The target is adenylate kinase.

Target sequence: MNKQQLRLAICGTSRSGKDTFANVLEDKLVEMGFAEADKLAFADPLKQLYKNYFFYKEDKEKPRDAYVTIGNAMREVDEDVWINHLLIAADESWGEGNSILVTDVRYENEAKVLMDKFGFILVKVDADGLIRKQRAESLGESLDLNNSGDAEVGFIKEDLLVINNGEDDLKQMERYAEIAINMAQEVANG

Starting minibinder sequence: MADLLSPDDRDKLKESLKALLRAAAKSYADAAKSRDKKGFKRAFSQIGAVFQVAYENGFSIEEITR

Predicted complex (target, then binder):
């Protein structure tokens, strides 16, 4: 008996709790009797290319700058390169019977292709800027709200908005995850 | 360091790596558009190999992607 496969995607600002929500959503899919999600990220090929370049050495700079540099260089060749990479990976995983969860949508064109062309339900996870900055500082990081790269997420029109201003409330996240899954099922059922 | 090459030979290698990267990147993008999974994976491996050679010869990411 084949479990129904669903398509969901997550975008979110830095330190909004989007990774916690992704884990909750993944678990909730299985609990509700849907096919287990394969988590895919736009960043995955960038991480692989970065590893090939820094094969052995410890990297003292944050990898994010390297990922942005590599990502942009490839976009100059083909602006859709990373979208097409993700779609091939998603098609392969879908053929294996998995649900698909894209965890790191960042740009409006990524969101539009996933939602409009492939019927993904997009969840945006966000929190107030001050709260996100406080969370970063508690982890020993700095978060520049004006230069964090999160402005692009603000241009994305989502299907479901999750505001996570408090402590991560797993019960609340579970309720949002169920809503997102029900929305994805409605799309899948036509 | 990667000082075994003359400055002229190093410049030639750099331009070769840039050309190889662009060709592999185009093959990668084309294979992705046509759903050629075999060509897609091969082209991605070629991109990775260019980055590895660049590292081994002391080129920065910026030098070969510009």
């Amino acid at each position: 008996m084949n479990k129904q496969q669903l398509r969901l995607a997550i975008c979110g600002t830095s330190r909004s709790g989007k990774d916690t929500f992704a884990n909750v959503l993944e678990d909730k899919l299985v609990e509700m009797g849907f096919a287990e999600a394969d988590k895919l990220a736009f960043a995955d090929p960038l991480k692989q290319l970065y590893k090939n370049y820094f094969f052995y050495k410890e990297d003292k700079e944050k990898p994010r700058d390297a990922y942005v540099t590599i990502g942009n260089a490839m976009r100059e060749v083909d602006e859709d390169v990373w979208i097409n990479h993700l779609l091939i990976a998603a098609d392969e995983s879908w053929g294996e019977g998995n649900s698909i969860l894209v965890t790191d949508v960042r740009y409006e064109n990524e969101a539009k292709v996933l939602m409009d062309k492939f019927g993904f339900i997009l969840v945006k996870v966000d929190a107030d800027g001050l709260i996100r900055k406080q969370r970063a500082e508690s982890l020993g990081e700095s978060l520049d709200l004006n230069n964090s790269g999160d402005a692009e997420v603000g241009f994305i029109k989502e299907d479901l908005l999750v505001i996570n201003n408090g402590e991560d409330d797993l019960k609340q996240m579970e309720r949002y995850a169920e809503i997102a899954i029900n929305m994805a099922q409605e799309v899948a059922n036509g | 360091m990667a000082d075994l090459l003359s400055p002229d030979d190093r410049d030639k290698l750099k331009e070769s790596l840039k050309a190889l990267l662009r060709a592999a990147a185009k093959s990668y993008a084309d294979a992705a558009k046509s759903r050629d999974k075999k060509g897609f994976k091969r082209a991605f491996s070629q991109i990775g190999a260019v980055f590895q050679v660049a590292y081994e010869n002391g080129f920065s990411i910026e030098e070969i992607t510009r």

All structures here are computed rather than measured, as is every judgment that a mutation strengthens, weakens or preserves binding.

## Mutant 1: Lys26→Arg + Phe40→Ile

With Lys26→Arg + Phe40→Ile, the binder likely ranks far above the starting sequence in predicted binding. In helix 1, Lys26 only grazes target Val77, whereas Arg26 lies against it and hydrogen-bonds to its backbone. In helix 2, the smaller Ile40 loosens contact with target His85 and Ile88. Binder Arg35 now meets Ile88 and replaces binder Lys37 in a salt bridge to target Asp91. Neither mutation can be credited alone, and both enter the parent sequence.

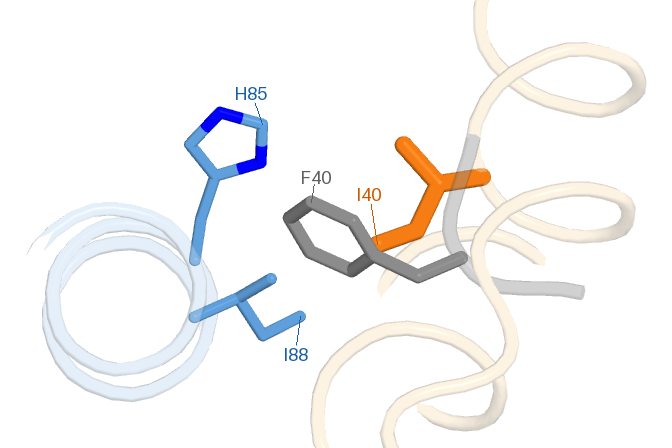
Phe40→Ile is shown beside target His85 and Ile88, with the old side chain gray, the new one orange and target residues blue. Here and below, any dashes link polar atoms that lie close in one sampled model; the text counts only contacts that most of the models share.

## Mutant 2: Ile61→Tyr

With Ile61→Tyr introduced, predicted affinity falls far below that of the parent sequence. Ile61, in helix 3, nestles against target Ala66, Thr69 and Ile70, and the mutant cannot be placed reliably. This patch may lack room for an aromatic ring, and Ile61 stays.

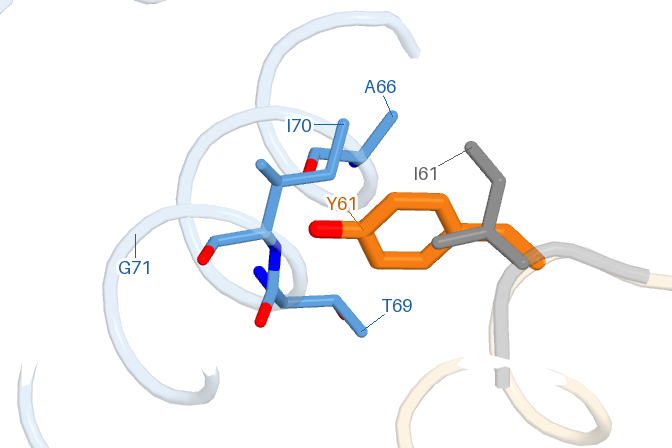
Ile61→Tyr is laid onto the earlier pose, beside target Ala66, Thr69, Ile70 and Gly71.

## Mutant 3: Arg35→Lys

If you make Arg35→Lys in this binder, predicted binding drops sharply. From its loop, Arg35 touches target Ile88 and pairs with Asp91, while the mutant has no dependable binding mode. Lysine keeps the charge, so this parent sequence may rely on arginine's reach or broader hydrogen bonding. Arg35 is retained.

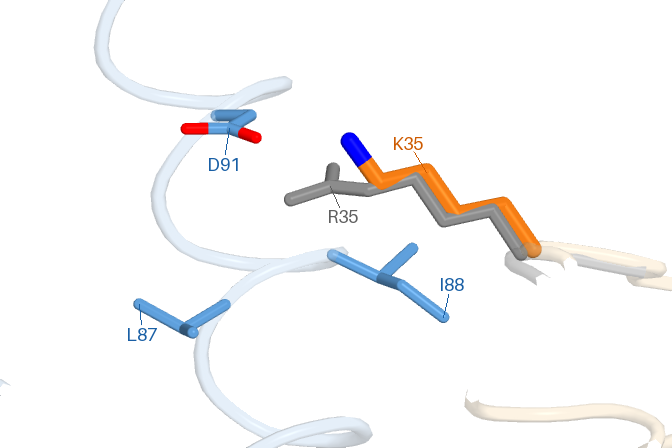
Arg35→Lys is laid onto the earlier pose, beside target Leu87, Ile88 and Asp91.

## Mutant 4: Ile40→Gln

Seemingly, the Ile40→Gln mutant's computed affinity is much lower than that of the parent sequence. Ile40 only brushes target His85 and Ile88, yet replacing it leaves no convincing complex. Such light contacts do not explain the loss. Isoleucine stays.

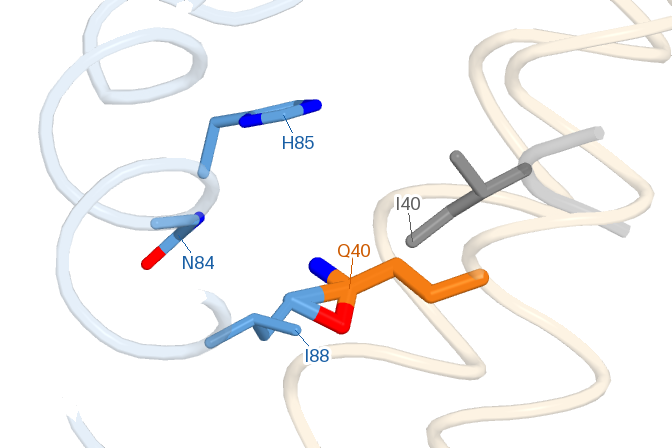
Ile40→Gln appears with target Asn84, His85 and Ile88.

## Mutant 5: Ala25→Met

The Ala25→Met form is predicted to grip the target more tightly, and becomes the parent sequence. In helix 1, alanine touches target Met74 and Val77, whereas methionine reaches Ala73 and Met74. Its long, flexible side chain plausibly fills this nonpolar surface better, although binder Ile47 loses contact with Met74.

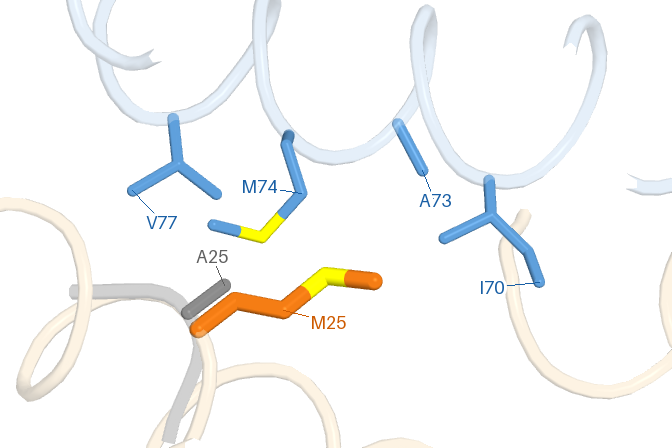
Ala25→Met appears with target Ile70, Ala73, Met74 and Val77.

## Mutant 6: Tyr28→Asn

With Tyr28→Asn, the binder likely ranks above the parent sequence in predicted binding. The helix 1 tyrosine rests against target Met74, Val81 and Trp82. Asparagine keeps the Met74 contact and hydrogen-bonds to target His85, while binder Phe44 exchanges target Gln48 for Trp82 and His85. The smaller residue may both supply a polar partner and make room for Phe44. Asn28 is carried forward.

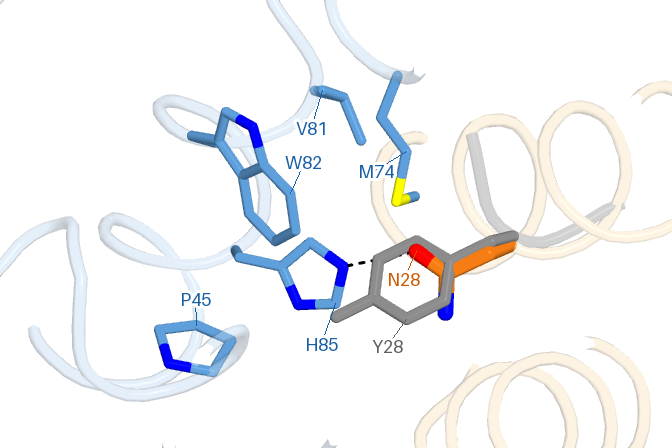
Tyr28→Asn appears with target Pro45, Met74, Val81, Trp82 and His85.

## Mutant 7: Met25→Phe + Ile61→Asp

With Met25→Phe + Ile61→Asp introduced, modelled affinity holds about steady. Phe25 keeps methionine's contacts and adds target Val77. Asp61 trades packing against target Phe54, Thr69 and Ile70 for a salt bridge to Lys57, and binder Gln52 gains contact with target Tyr56, including a backbone hydrogen bond. Gains may offset losses, but the separate effects are unknown. Neither mutation is kept.

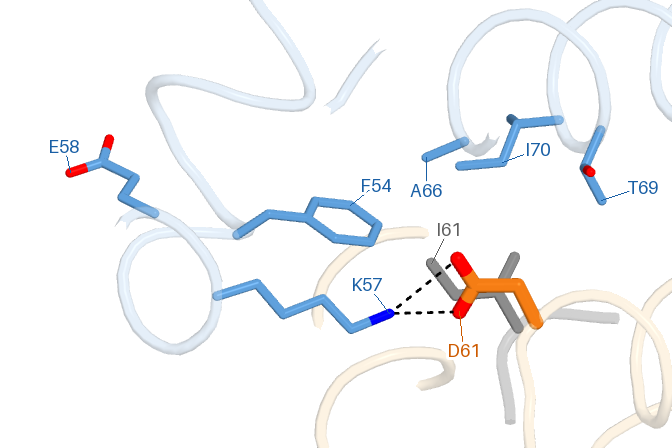
Ile61→Asp appears with target Phe54, Lys57, Glu58, Ala66, Thr69 and Ile70.

## Mutant 8: Arg35→Lys

If you make Arg35→Lys in the current parent sequence, predicted binding stays put. Lysine loses target Leu87 but preserves the Ile88 contact and the Asp91 salt bridge. The same mutation is very costly in mutant 3, which suggests that Met25 and Asn28 together make the interface less dependent on arginine. Arg35 remains.

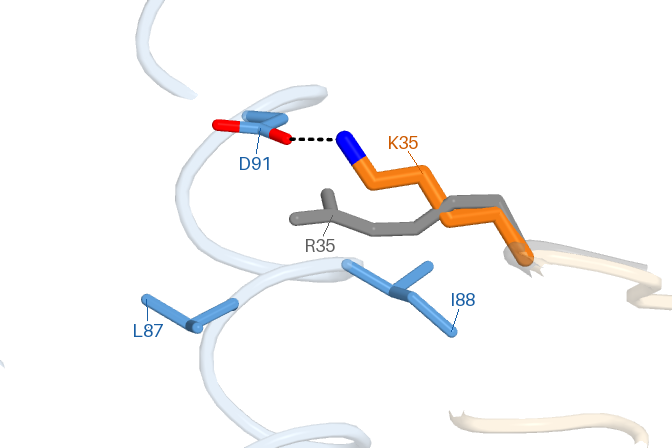
Arg35→Lys appears with target Leu87, Ile88 and Asp91.

## Mutant 9: Met25→Leu

The Met25→Leu mutant's computed affinity seems lower than that of the parent sequence. Leucine still touches target Ala73 and Met74, but binder Phe44 loses target Pro45 and Trp82, and binder Ile47 loses target Leu49. Leucine's shape may therefore disturb the seating of helix 2. Met25 stays.

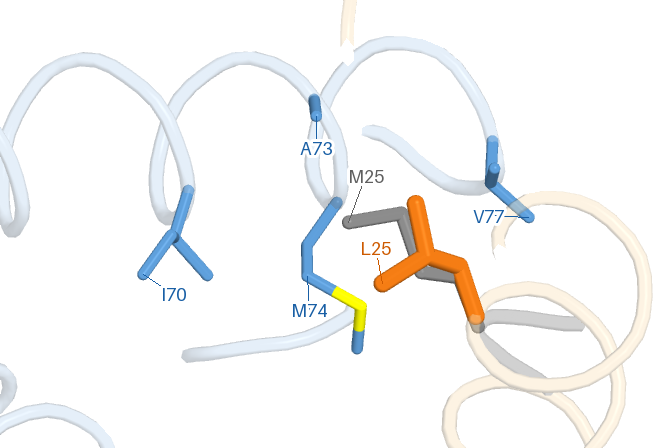
Met25→Leu appears with target Ile70, Ala73, Met74 and Val77.

## Mutant 10: Lys41→Arg

The Lys41→Arg form is expected to grip about as tightly as the parent sequence. Either side chain merely skims target Tyr53 from helix 2, consistent with a peripheral role. Binder Phe44 loses target Pro45 at no evident cost. The mutation is not adopted.

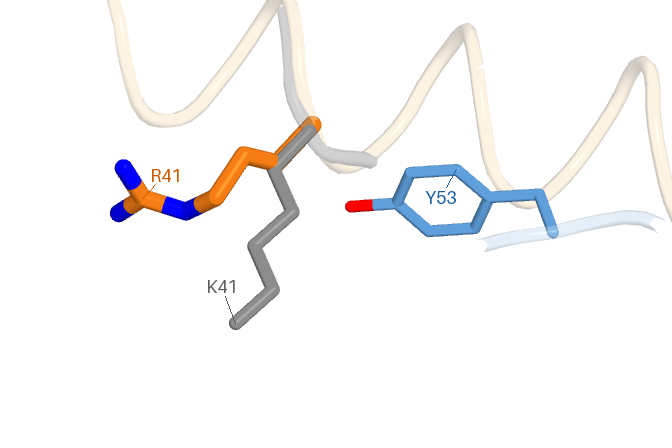
Lys41→Arg appears with target Tyr53.

## Mutant 11: Phe44→His + Thr65→Ala

With Phe44→His + Thr65→Ala, the binder likely ranks below the parent sequence in predicted binding. Phe44 lies among target Pro45, Leu49, Tyr53, Trp82 and His85, of which the more polar histidine retains only Leu49. In helix 3, Ala65 scarcely reaches threonine's partners, target Thr69 and Ala73. Binder Lys37, Ser45 and Ile47 also lose contacts. Reduced packing probably explains the decline, though neither mutation is isolated. Both are dropped.

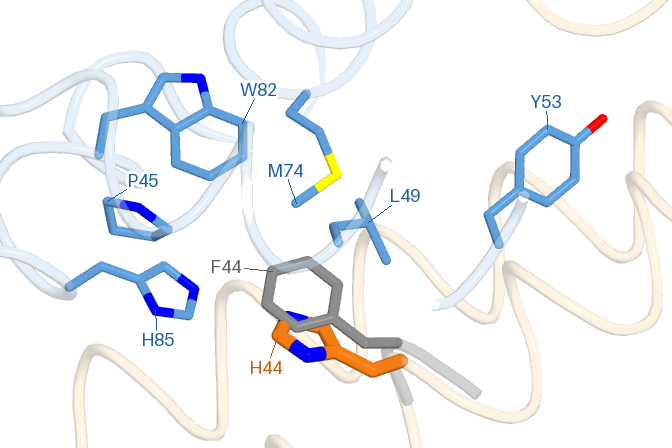
Phe44→His appears with target Pro45, Leu49, Tyr53, Met74, Trp82 and His85.

## Mutant 12: Ile40→Thr

With Ile40→Thr introduced, predicted affinity is essentially unchanged. Both residues lean against target His85. Threonine shares isoleucine's compact, β-branched shape, so shape may matter more than polarity, although the glutamine of mutant 4 sits in a different parent sequence. Ile40 remains.

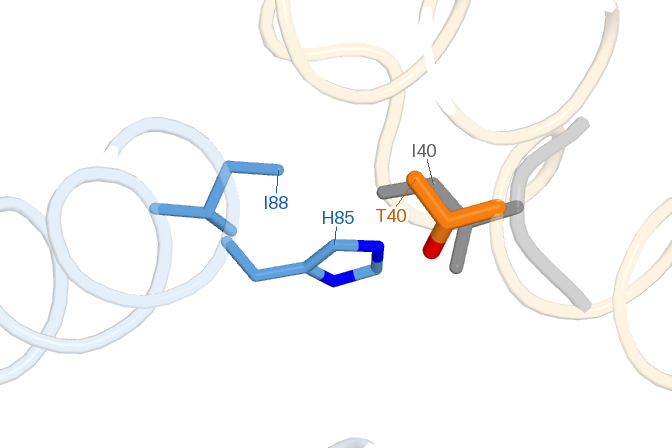
Ile40→Thr appears with target His85 and Ile88.

## Mutant 13: Lys37→Leu

If you make Lys37→Leu, modelled binding stays level with the parent sequence. This helix 2 position keeps its contact with target Ile88 but loses a salt bridge to Glu92. The ion pair apparently adds little, as is common where water competes for the charges. Lys37 is retained.

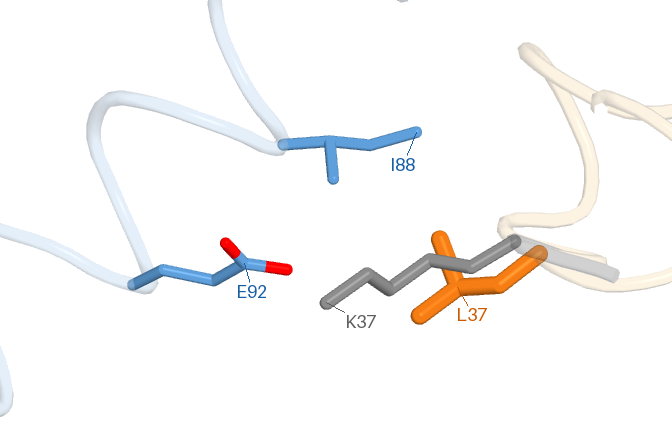
Lys37→Leu appears with target Ile88 and Glu92.

## Mutant 14: Ala29→Lys

Seemingly, the Ala29→Lys mutant's predicted affinity is far below that of the parent sequence. Ala29, in helix 1, fits against target Asp78 and Val81, and the mutant yields no trustworthy complex. Lysine probably needs too much room, even with an acidic partner nearby. Alanine stays.

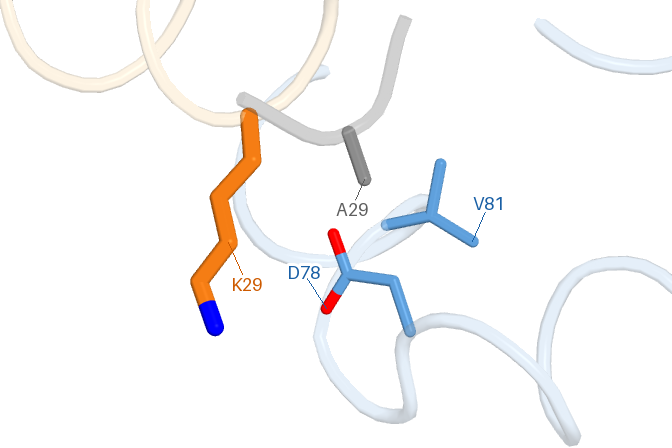
Ala29→Lys appears with target Asp78 and Val81.

## Mutant 15: Asn28→Ile

The Asn28→Ile form is predicted to grip much less tightly than the parent sequence. Asn28 touches target Met74 and hydrogen-bonds to His85, whereas the mutant's placement is uncertain. Isoleucine's side chain cannot make that bond, and its branching may fit poorly. Asn28 stays.

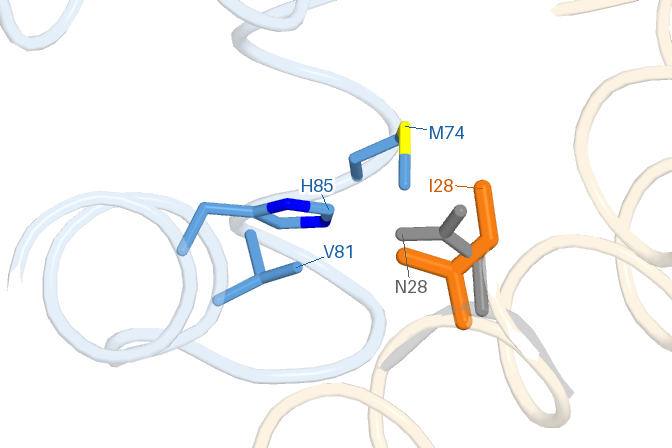
Asn28→Ile is laid onto the earlier pose, beside target Met74, Val81 and His85.

## Mutant 16: Ser60→Lys

With Ser60→Lys, the binder likely ranks alongside the parent sequence in predicted binding. Neither residue at this loop position makes a lasting target contact, so the added charge appears to go unused. Ser60 remains.

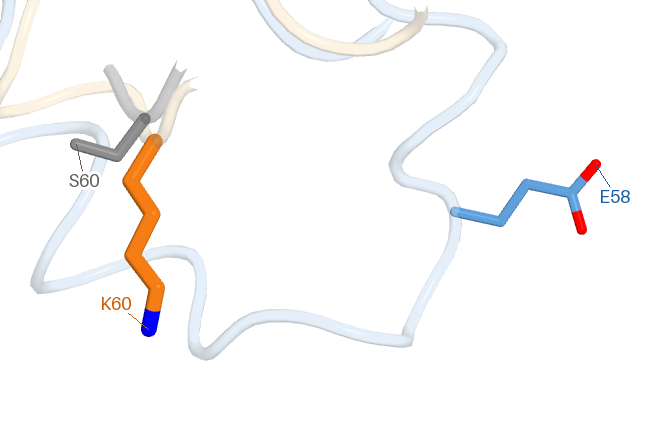
Ser60→Lys appears with target Glu58.

## Mutant 17: Lys33→Tyr + Phe51→Tyr

With Lys33→Tyr + Phe51→Tyr introduced, computed affinity falls steeply. In helix 1, Tyr33 gives up the salt bridge to target Asp78 and finds no steady partner. In helix 2, Phe51 contacts target Phe54 and Ile70, but Tyr51 meets target Leu160 and Tyr176 and hydrogen-bonds to the Leu161 backbone. These contacts belong to a different binding arrangement, and neither mutation can be blamed alone. Both are dropped.

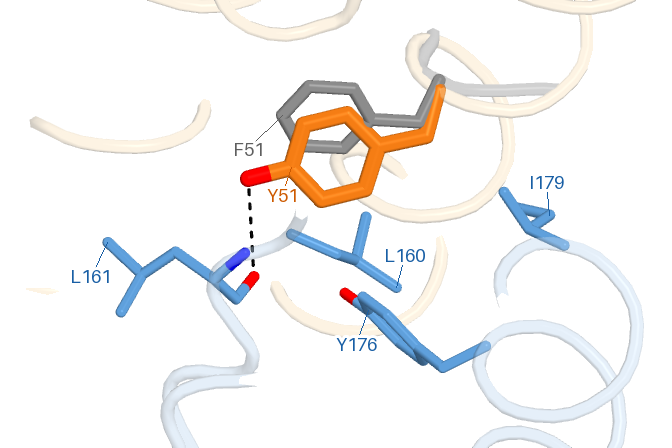
Phe51→Tyr is shown with the old binder laid onto the new pose, beside target Leu160, Leu161, Tyr176 and Ile179.

## What the target favors

The best design is mutant 6, which carries Ala25→Met + Lys26→Arg + Tyr28→Asn + Phe40→Ile. Its interface is modelled with confidence, and its predicted binding is far better than that of the start.

Final sequence: MADLLSPDDRDKLKESLKALLRAAMRSNADAAKSRDKKGIKRAFSQIGAVFQVAYENGFSIEEITR

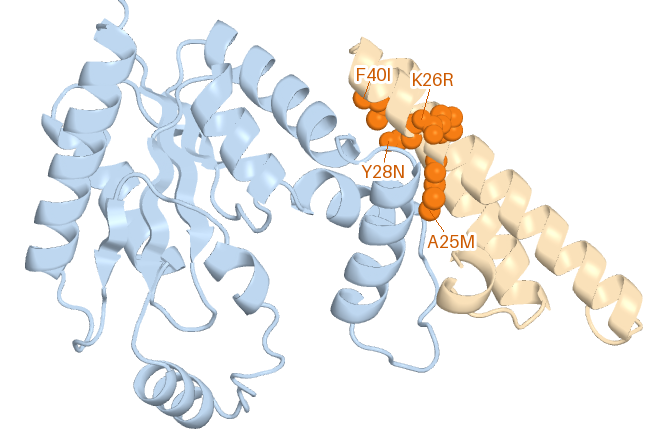
The final complex shows the target in pale blue and the binder in pale orange, with side chains that differ from the start as orange spheres.

The predictions favor a nonpolar core. Flexible Met25 covers target Ala73 and Met74, while aromatic Phe44 sits among target Leu49, Tyr53, Trp82 and His85. Binder Ile47, Phe51, Ile61 and Thr65 extend the packing. Beside this core, the favored binder residues are small: a hydrogen-bonding asparagine at 28, alanine at 29, and isoleucine or threonine at 40. At the rim, binder Arg26 bonds to the backbone of target Val77, and positive side chains at 33 and 35 pair with target Asp78 and Asp91.

Binder positions 37, 41 and 60 tolerate the substitutions tried. The predictions disfavor leucine at 25, isoleucine at 28, lysine at 29, glutamine at 40 and tyrosine at 61, along with the pairs Phe44→His + Thr65→Ala and Lys33→Tyr + Phe51→Tyr. Arginine is the safer choice at 35, where tolerance of lysine depends on the rest of the binder.